Scientist: The target is Ropporin-1-like protein, with this sequence: MNAATQRTDTGLSPGLLKTLHKQLSPRETCSKEEVQKKWKGLCLPVDQLESLLSLGSFGSDIDWMEFFSLGCSALGGTLVSSLKFACEILTEDEEGGAARIPFDTFVKLYTYLAHLDGDMPQQHIDNFLSSLQLQVNKQNGMIQVSNFYISRK

The starting minibinder is: GPPLTADEYFKLLGQAESFEEMMEIYKDAVAQYLKGPLSKSEFKSLKELVAFILANVYGMSPDEIDEALEEAVREVLEAQ

This is the structural model for those sequences.
């Protein structure tokens, strides 16, 4: 018996999603076969992969950032938690943990995650990002990840 | 004048030219949330935007951001 029938200790984790990202991220798209191969190579449950793929309406090719965002949403649960997981993985513990990402990458992640969360209409998503872009452009167009968990209060 | 909408607050925050201007806009949004025109969801989104700006533009730590946002609430409550 494996974890798929008796326990979930082989399910997706932040560390395993990070490993998948390293293996698959050099391409903007991957085939379903490539994703399945890497997923099985990490001993992850196939039914969990099928669940994630069903949420994204993927064809034979998978937009990696969309799939990655679905994985982050499954692990984080909220928009902010999911965004933190995504940004931490993308920066891969860069040089002492001063994690920064390009704003264009943040826009992609925020948009995918906000649609999955369903808390904000598209107009508000666009206005949030446009307003943040105006401010961030004053500062070299990068997002620092470490401080965005203010909403815990 | 009529209360600002959430979209108008987003626009004002994007256009703010200083920390002080941004915090005045935030305090106005706090007042509208306490009065009831802004929903909890709308206010949460505005608060998150302010927090992202404070961290990424003004280099503030989470503790500094918490203090600034709490002070804004206190100032609005004291003005009532």
């Amino acid at each position: 018996m494996n974890a798929a029938t008796q326990r979930t200790d082989t399910g997706l984790s932040p560390g395993l999603l990070k490993t998948l990202h390293k293996q698959l991220s050099p391409r903007e798209t991957c085939s379903k076969e490539e994703v399945q191969k890497k997923w099985k190579g990490l001993c992850l449950p196939v039914d969990q992969l099928e669940s994630l793929l069903s949420l994204g309406s993927f064809g034979s090719d998978i937009d990696w950032m969309e799939f990655f965002s679905l994985g982050c949403s499954a692990l984080g649960g909220t928009l902010v938690s999911s965004l933190k997981f995504a940004c931490e993985i993308l920066t891969e513990d860069e040089e002492g943990g001063a994690a920064r990402i390009p704003f264009d990458t943040f826009v992609k992640l925020y948009t995918y995650l906000a649609h999955l969360d369903g808390d904000m209409p598209q107009q508000h998503i666009d206005n949030f990002l446009s307003s943040l872009q105006l401010q961030v452009n004053k500062q070299n167009g990068m997002i620092q990840v470490s401080n965005f968990y203010i909403s815990r209060k | 004048g009529p209360p600002l909408t959430a979209d108008e607050y987003f626009k004002l925050l994007g256009q703010a030219e200083s920390f002080e201007e941004m915090m005045e806009i935030y305090k106005d949004a706090v007042a509208q949330y306490l009065k009831g025109p802004l929903s909890k969801s709308e206010f949460k989104s505005l608060k998150e935007l302010v927090a992202f700006i404070l961290a990424n533009v003004y280099g503030m730590s989470p503790d500094e951001i918490d203090e600034a946002l709490e002070e804004a609430v206190r100032e609005v409550l004291e003005a009532q």

Colleague: Every structure and binding outcome here is predicted rather than measured.

Scientist: The first trial puts p.Asp7Asn and p.Gly14Arg into the binder's first helix. What happens?

Colleague: Asp7 hydrogen-bonds to target Gln123 and Asn127, and Gly14's backbone to target Gln135. The pair is predicted to impair binding severely. No reliable bound arrangement emerges, so contacts cannot explain why.

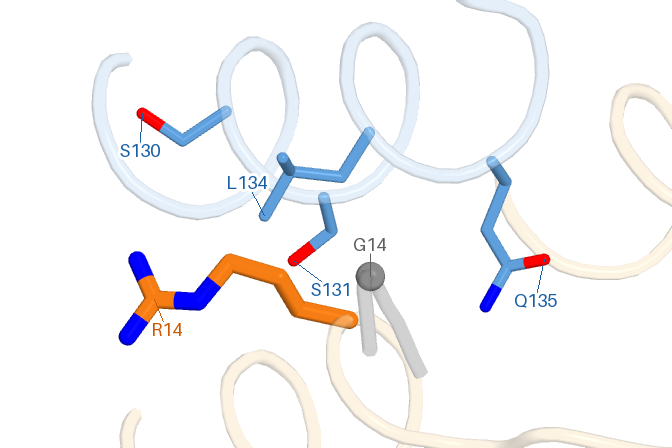
The p.Gly14Arg site, with the old residue gray, the new one orange, and target Ser130, Ser131, Leu134 and Gln135 blue. These views use one predicted model apiece and draw its polar contacts as dashes; the discussion ignores those that don't recur across predictions.

Scientist: What about p.Gly14Arg with p.Ala51Lys?

Colleague: Gly14 has that same backbone bond, while Ala51, in the binder's third helix, grazes target Ile150. Predicted binding is again greatly impaired, with no dependable placement. Arg14 is the common suspect, but neither trial isolates it.

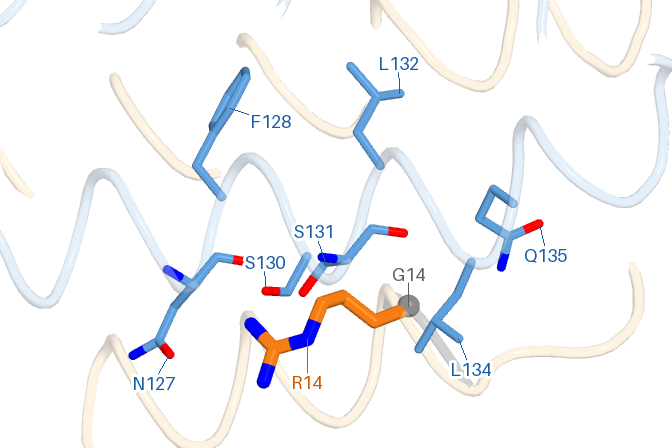
The p.Gly14Arg mutation overlaid on the earlier pose, near target Ser131, Leu134 and Gln135.

Scientist: How do p.Ala16Ile and p.Leu49Ile fare?

Colleague: Ala16, in a loop, bonds through its backbone to target Gln135 and Lys138. Leu49, in helix three, rests against target Phe128, Ser131 and Leu132. These mutations are predicted to impair binding sharply, leaving the pose uncertain. Isoleucine branches close to the backbone, which might fit poorly at either site.

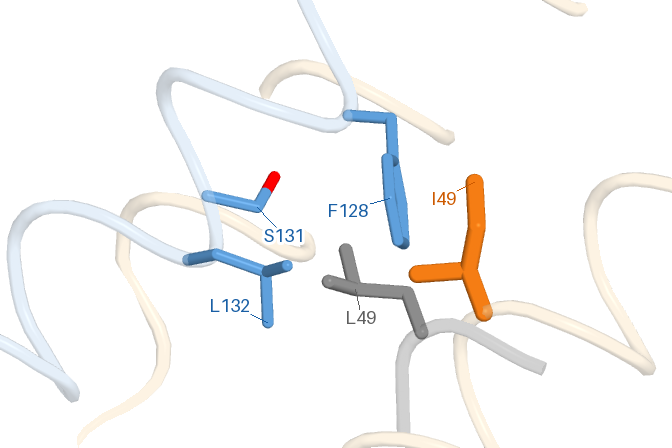
The p.Leu49Ile site with target Phe128, Ser131 and Leu132.

Scientist: And p.Asp7Glu with p.Phe10Asp, in helix one?

Colleague: Asp7 bonds to target Gln123 and Asn127, while Phe10 lies against target Asn127 and Phe128. The prediction is impaired binding. Glu7 keeps only the Gln123 bond, and Asp10 only a backbone bond to target Ser131. Trading a ring for a charge beside a hydrophobic surface is probably costly, though the lost Asn127 bond may also matter.

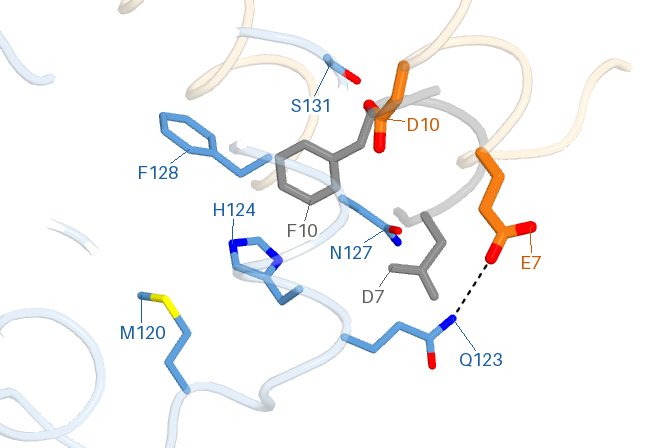
The p.Phe10Asp and p.Asp7Glu sites with target Gln123, Asn127, Phe128 and Ser131.

Scientist: What do p.Glu42Asp and p.Leu49Val do in helix three?

Colleague: Glu42 brushes target His124, and Leu49 spans target Phe128, Ser131 and Leu132. Together the changes are predicted to impair binding. Asp42 stays marginal, but Val49 reaches only Phe128. Binder Phe10 also loses target Phe128, and binder Ala55 loses target Asn147. Valine may be too short to fill this space.

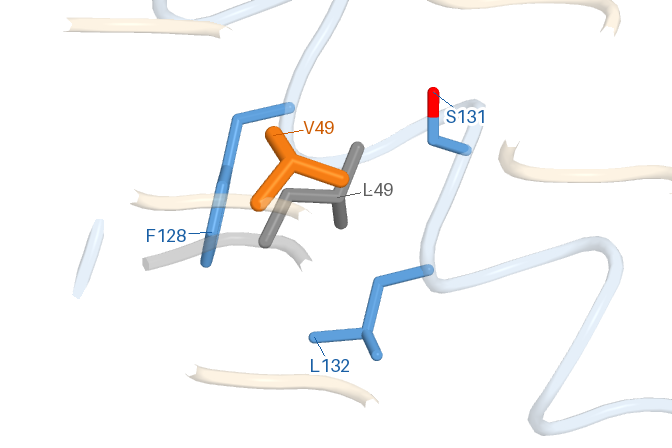
The p.Leu49Val site beside target Phe128, Ser131 and Leu132.

Scientist: In helix four, what comes of p.Ile65Lys with p.Asp66Phe?

Colleague: Ile65 only skims target Asn147, and Asp66 has no lasting target partner. Binding is predicted to be heavily impaired, and no trustworthy pose results. Swapping hydrophobic and charged character might disturb the binder's own fold, but that is conjecture.

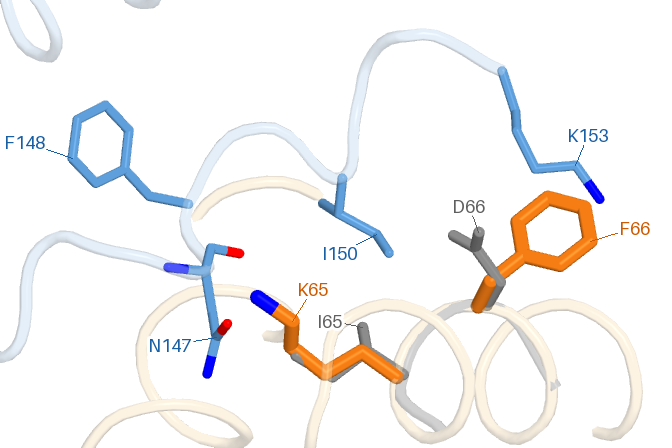
The p.Asp66Phe and p.Ile65Lys mutations overlaid on the earlier pose, with target Asn147, Phe148, Ile150 and Lys153.

Scientist: What about p.Ser61Tyr with p.Leu69Val?

Colleague: Loop residue Ser61 lightly touches target Asn147, while Leu69, in helix four, makes no consistent target contact. This pair is predicted to impair binding greatly. The binder cannot be placed with confidence, and such sparse original contacts offer no explanation.

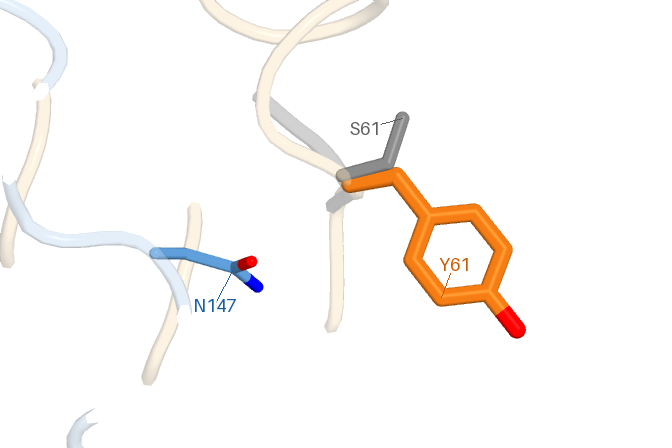
The p.Ser61Tyr mutation overlaid on the earlier pose, beside target Asn147.

Scientist: And p.Leu13Arg with p.Leu49Ala?

Colleague: Leu13, in helix one, bonds through its backbone to target Gln135, and Leu49 covers target Phe128, Ser131 and Leu132. Modelled binding is severely impaired, so the starting design remains the template. There is no reliable pose, but alanine would plausibly leave a gap. Every Leu49 replacement has come with another mutation, so its share is uncertain.

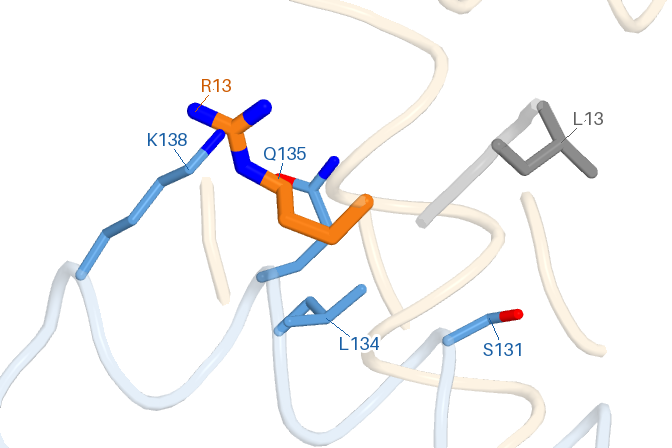
The p.Leu13Arg mutation overlaid on the earlier pose, with target Ser131, Leu134, Gln135 and Lys138.

Scientist: What follows from p.Glu17Asp with p.Asp66Glu?

Colleague: Loop residue Glu17 just reaches target Lys138, and Asp66 has no steady partner. The pair is predicted to improve binding, and both mutations enter the template. Asp17 forms a salt bridge with Lys138, and Glu66 leans on target Tyr149. Both charges are preserved, so altered reach probably helps, at one site or both.

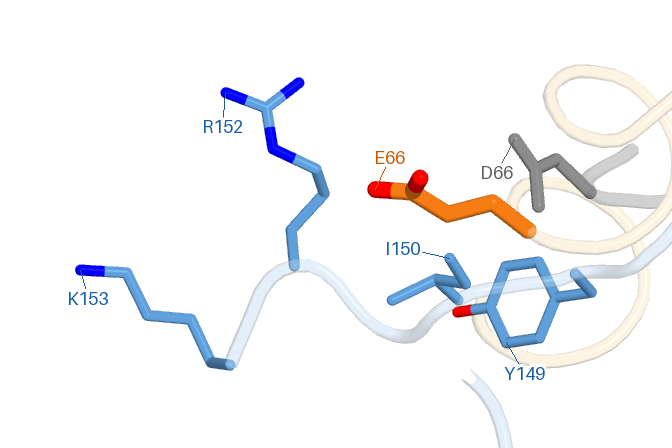
The p.Asp66Glu site with target Tyr149, Ile150, Arg152 and Lys153.

Scientist: On that template, how do p.Asn56Tyr and p.Glu66Tyr fare?

Colleague: Asn56, in helix three, touches target Ile143 and hydrogen-bonds to the backbone of target Gln144, while Glu66 meets target Tyr149. Impaired binding is predicted. Tyr56 contacts target Phe106, Ile143, Val145 and Phe148, bonding to Gln144 backbone to backbone, and Tyr66 meets target Arg152. However, binder Phe52 loses target Leu132 and Phe148, and binder Ala55 loses target Asn147. The added bulk may displace existing packing.

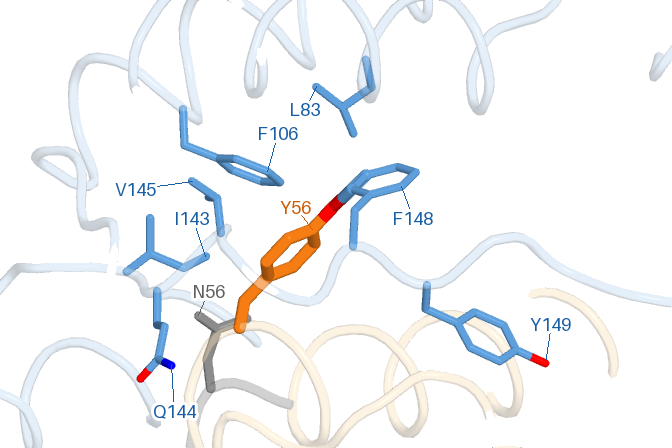
The p.Asn56Tyr site among target Phe106, Ile143, Gln144, Val145 and Phe148.

Scientist: What does p.Gln15Leu do alone?

Colleague: Gln15, at the end of helix one, has glancing contact with target Gln135 and Lys138. Leucine is predicted to impair binding drastically, with no convincing pose. A polar residue may suit this edge, but the contacts do not explain so large an effect.

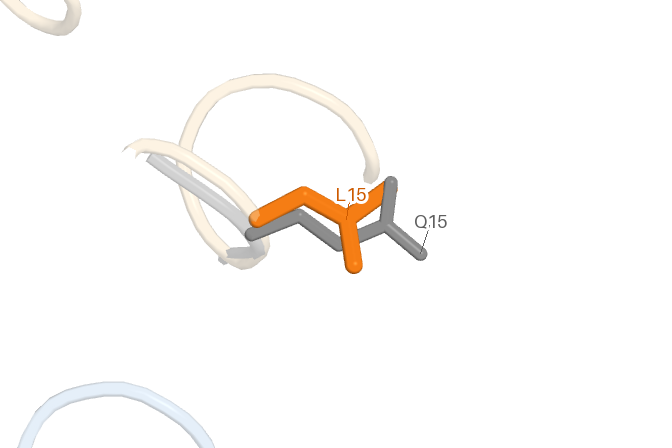
The p.Gln15Leu mutation overlaid on the earlier pose, with no target residue close enough to draw.

Scientist: And p.Phe52Leu, in helix three?

Colleague: Phe52 sits among target Leu83, Phe106, Phe128, Leu132 and Phe148. Leucine is predicted to improve binding and joins the template. It keeps Phe106, Phe128 and Leu132, while binder Asp7 and Glu42 gain hydrogen bonds to target His124. The smaller side chain may let the binder settle differently, outweighing losses that include binder Asp17's salt bridge.

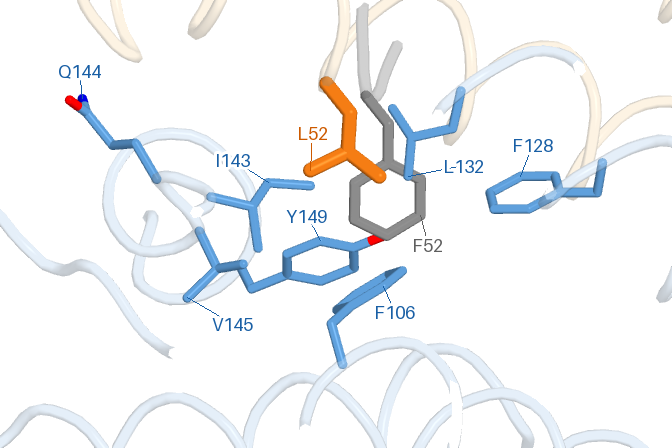
The p.Phe52Leu site with target Phe106, Phe128 and Leu132.

Scientist: What if that position changes again, with p.Leu52Met?

Colleague: Leu52 nestles against target Phe106, Phe128 and Leu132. Methionine is predicted to impair binding. It gains target Ile143 and Phe148 but gives up Phe128, and the new bonds to target His124 disappear. Its longer, flexible chain may undo the seating that leucine allows.

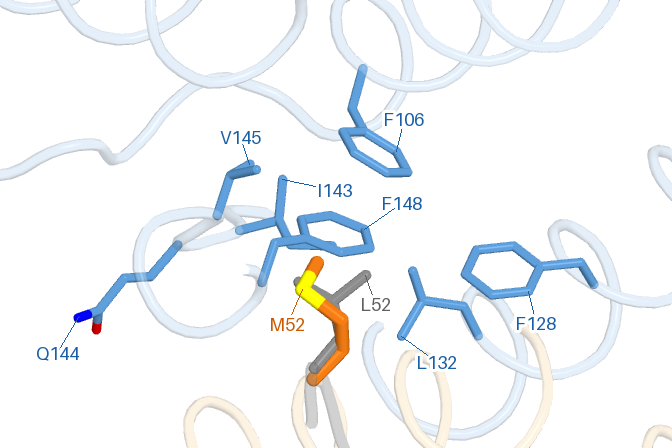
The p.Leu52Met site among target Phe106, Phe128, Leu132, Ile143 and Phe148.

Scientist: How about p.Val30Ala with p.Glu48Leu?

Colleague: Val30, in helix two, has no regular target contact, and Glu48, in helix three, lies against target Phe128. Predicted binding improves, and the template takes both. Ala30 stays off the interface, while Leu48 engages target Tyr110, Phe128 and Phe148. Binder Ala51 and Leu52 also gain target Asn147. Replacing a charge with a hydrocarbon among aromatic rings is the likely benefit, although this trial does not separate the mutations.

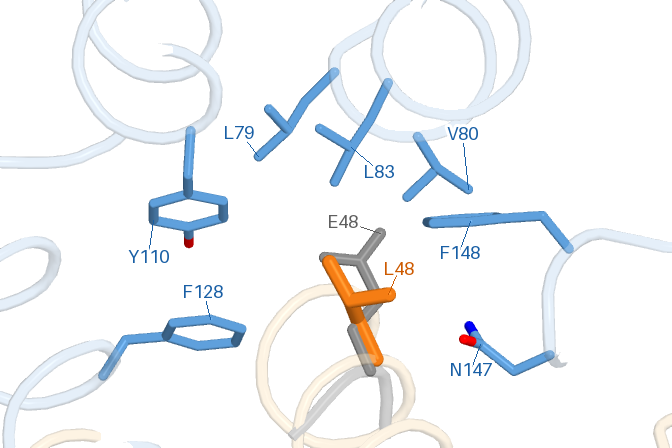
The p.Glu48Leu site with target Tyr110, Phe128, Asn147 and Phe148.

Scientist: What happens with p.Ser45Ala?

Colleague: Ser45, in helix three, skirts target Leu79, Tyr110, Met120 and Phe128. Predicted binding is essentially unchanged, so the template keeps serine. Alanine brushes all but Leu79, and binder Asp7 loses its bond to target His124. The serine hydroxyl seems to contribute little.

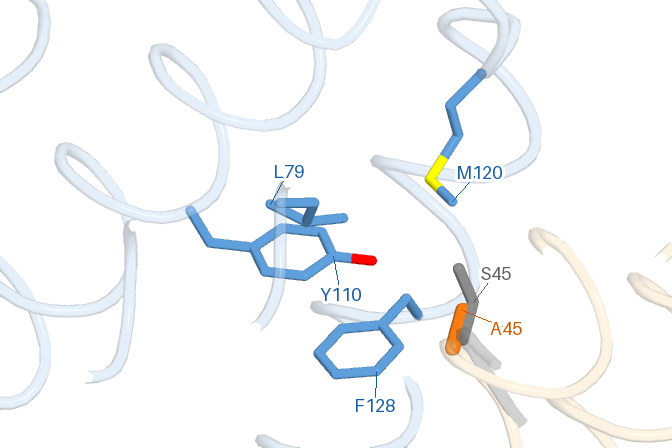
The p.Ser45Ala site near target Leu79, Tyr110, Met120 and Phe128.

Scientist: And p.Gly14Asn?

Colleague: Gly14 offers its backbone bond to target Gln135. This mutation is predicted to impair binding. Asn14 keeps the bond and adds contact with target Ser131 and Leu134, so no lost contact explains it. Taken with the arginine trials, it suggests that larger side chains fit poorly against this target helix.

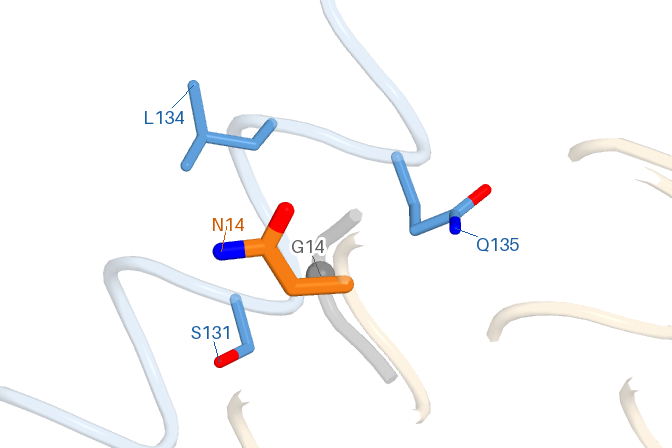
The p.Gly14Asn site facing target Ser131, Leu134 and Gln135.

Scientist: What does p.Lys11Val do together with p.Leu52Met?

Colleague: Lys11, in helix one, grazes target Asn127 and Ser131, and Leu52 contacts target Phe106, Phe128, Leu132 and Asn147. Binding is predicted to stay about level, and the template stands. Val11 brushes only Ser131, while Met52 trades Phe128 and Asn147 for target Ile143 and Phe148. Methionine's cost apparently depends on context: binder Leu48 may now cover Phe128 adequately, or Val11 may compensate.

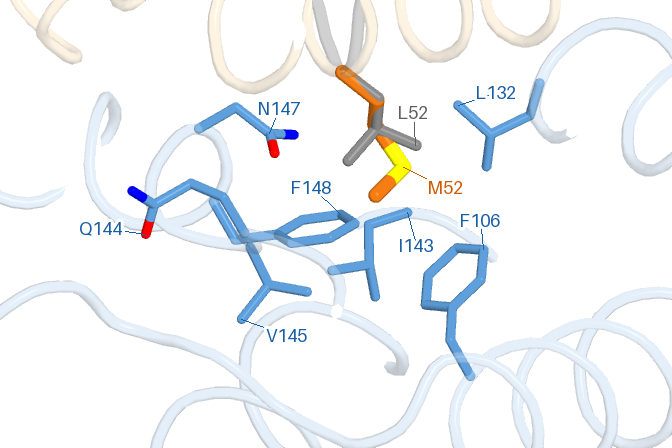
The p.Leu52Met site with target Phe106, Leu132, Ile143, Asn147 and Phe148.

Scientist: How does p.Asp63Glu fare?

Colleague: Asp63, in helix four, scarcely reaches target Ser151. No appreciable change in binding is predicted, so aspartate stays. Glu63 skims target Ile150 instead, suggesting that length matters little at this peripheral site.

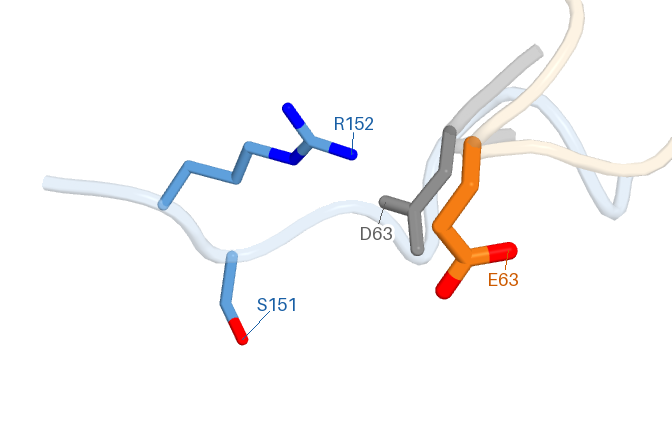
The p.Asp63Glu site near target Ser151 and Arg152.

Scientist: And p.Leu48His?

Colleague: Leu48 lies against target Tyr110, Phe128 and Phe148. Histidine is predicted to impair binding. It keeps both phenylalanines but loses Tyr110, while binder Ala51 and Leu52 lose target Asn147 and binder Asp7 loses its bond to target His124. Like glutamate, histidine is probably too polar for this patch.

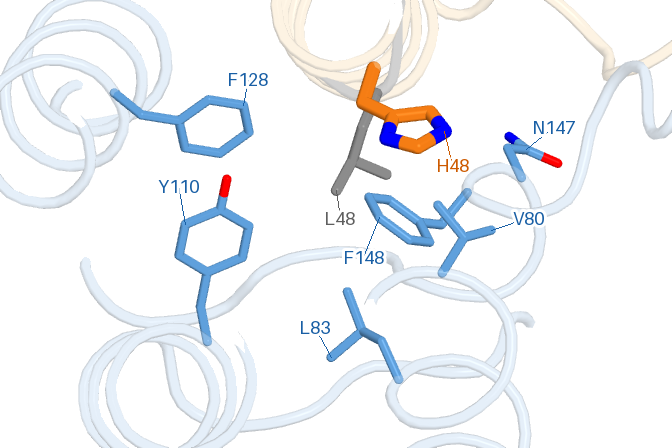
The p.Leu48His site among target Tyr110, Phe128, Asn147 and Phe148.

Scientist: Which design is best overall?

Colleague: The template carrying p.Glu17Asp, p.Val30Ala, p.Glu48Leu, p.Phe52Leu and p.Asp66Glu, which together are predicted to improve binding greatly over the start, with a confidently modelled interface. Its sequence is: GPPLTADEYFKLLGQADSFEEMMEIYKDAAAQYLKGPLSKSEFKSLKLLVALILANVYGMSPDEIEEALEEAVREVLEAQ

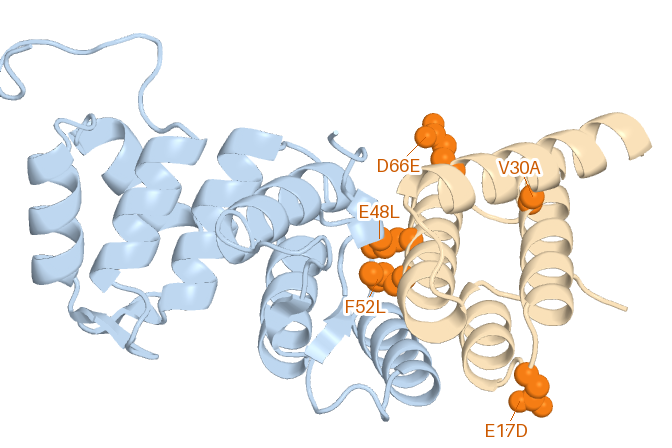
The whole final complex, with the target pale blue, the binder pale orange and side chains that differ from the start as orange spheres.

Scientist: So what does this target want from a binder?

Colleague: The predictions favor leucines at binder positions 48, 49 and 52, covering target Phe106, Tyr110, Phe128, Leu132 and Phe148, with binder Phe10 alongside. Polar contacts surround them. Binder Asp7 bonds to target Gln123, His124 and Asn127, and binder Asn56 to the backbone of target Gln144. The binder's backbone at 13, 14 and 16 holds target Gln135, with glycine preferred at 14.

The predictions disfavor polar residues at binder position 48, phenylalanine at 52 and leucine at 15. Less certainly, because those mutations come in pairs, they argue against shortening or rebranching binder Leu49, putting a charge at 10 or a bulky ring at 56. Extra contacts alone do not ensure better predicted binding, especially when they cost the packing already in place.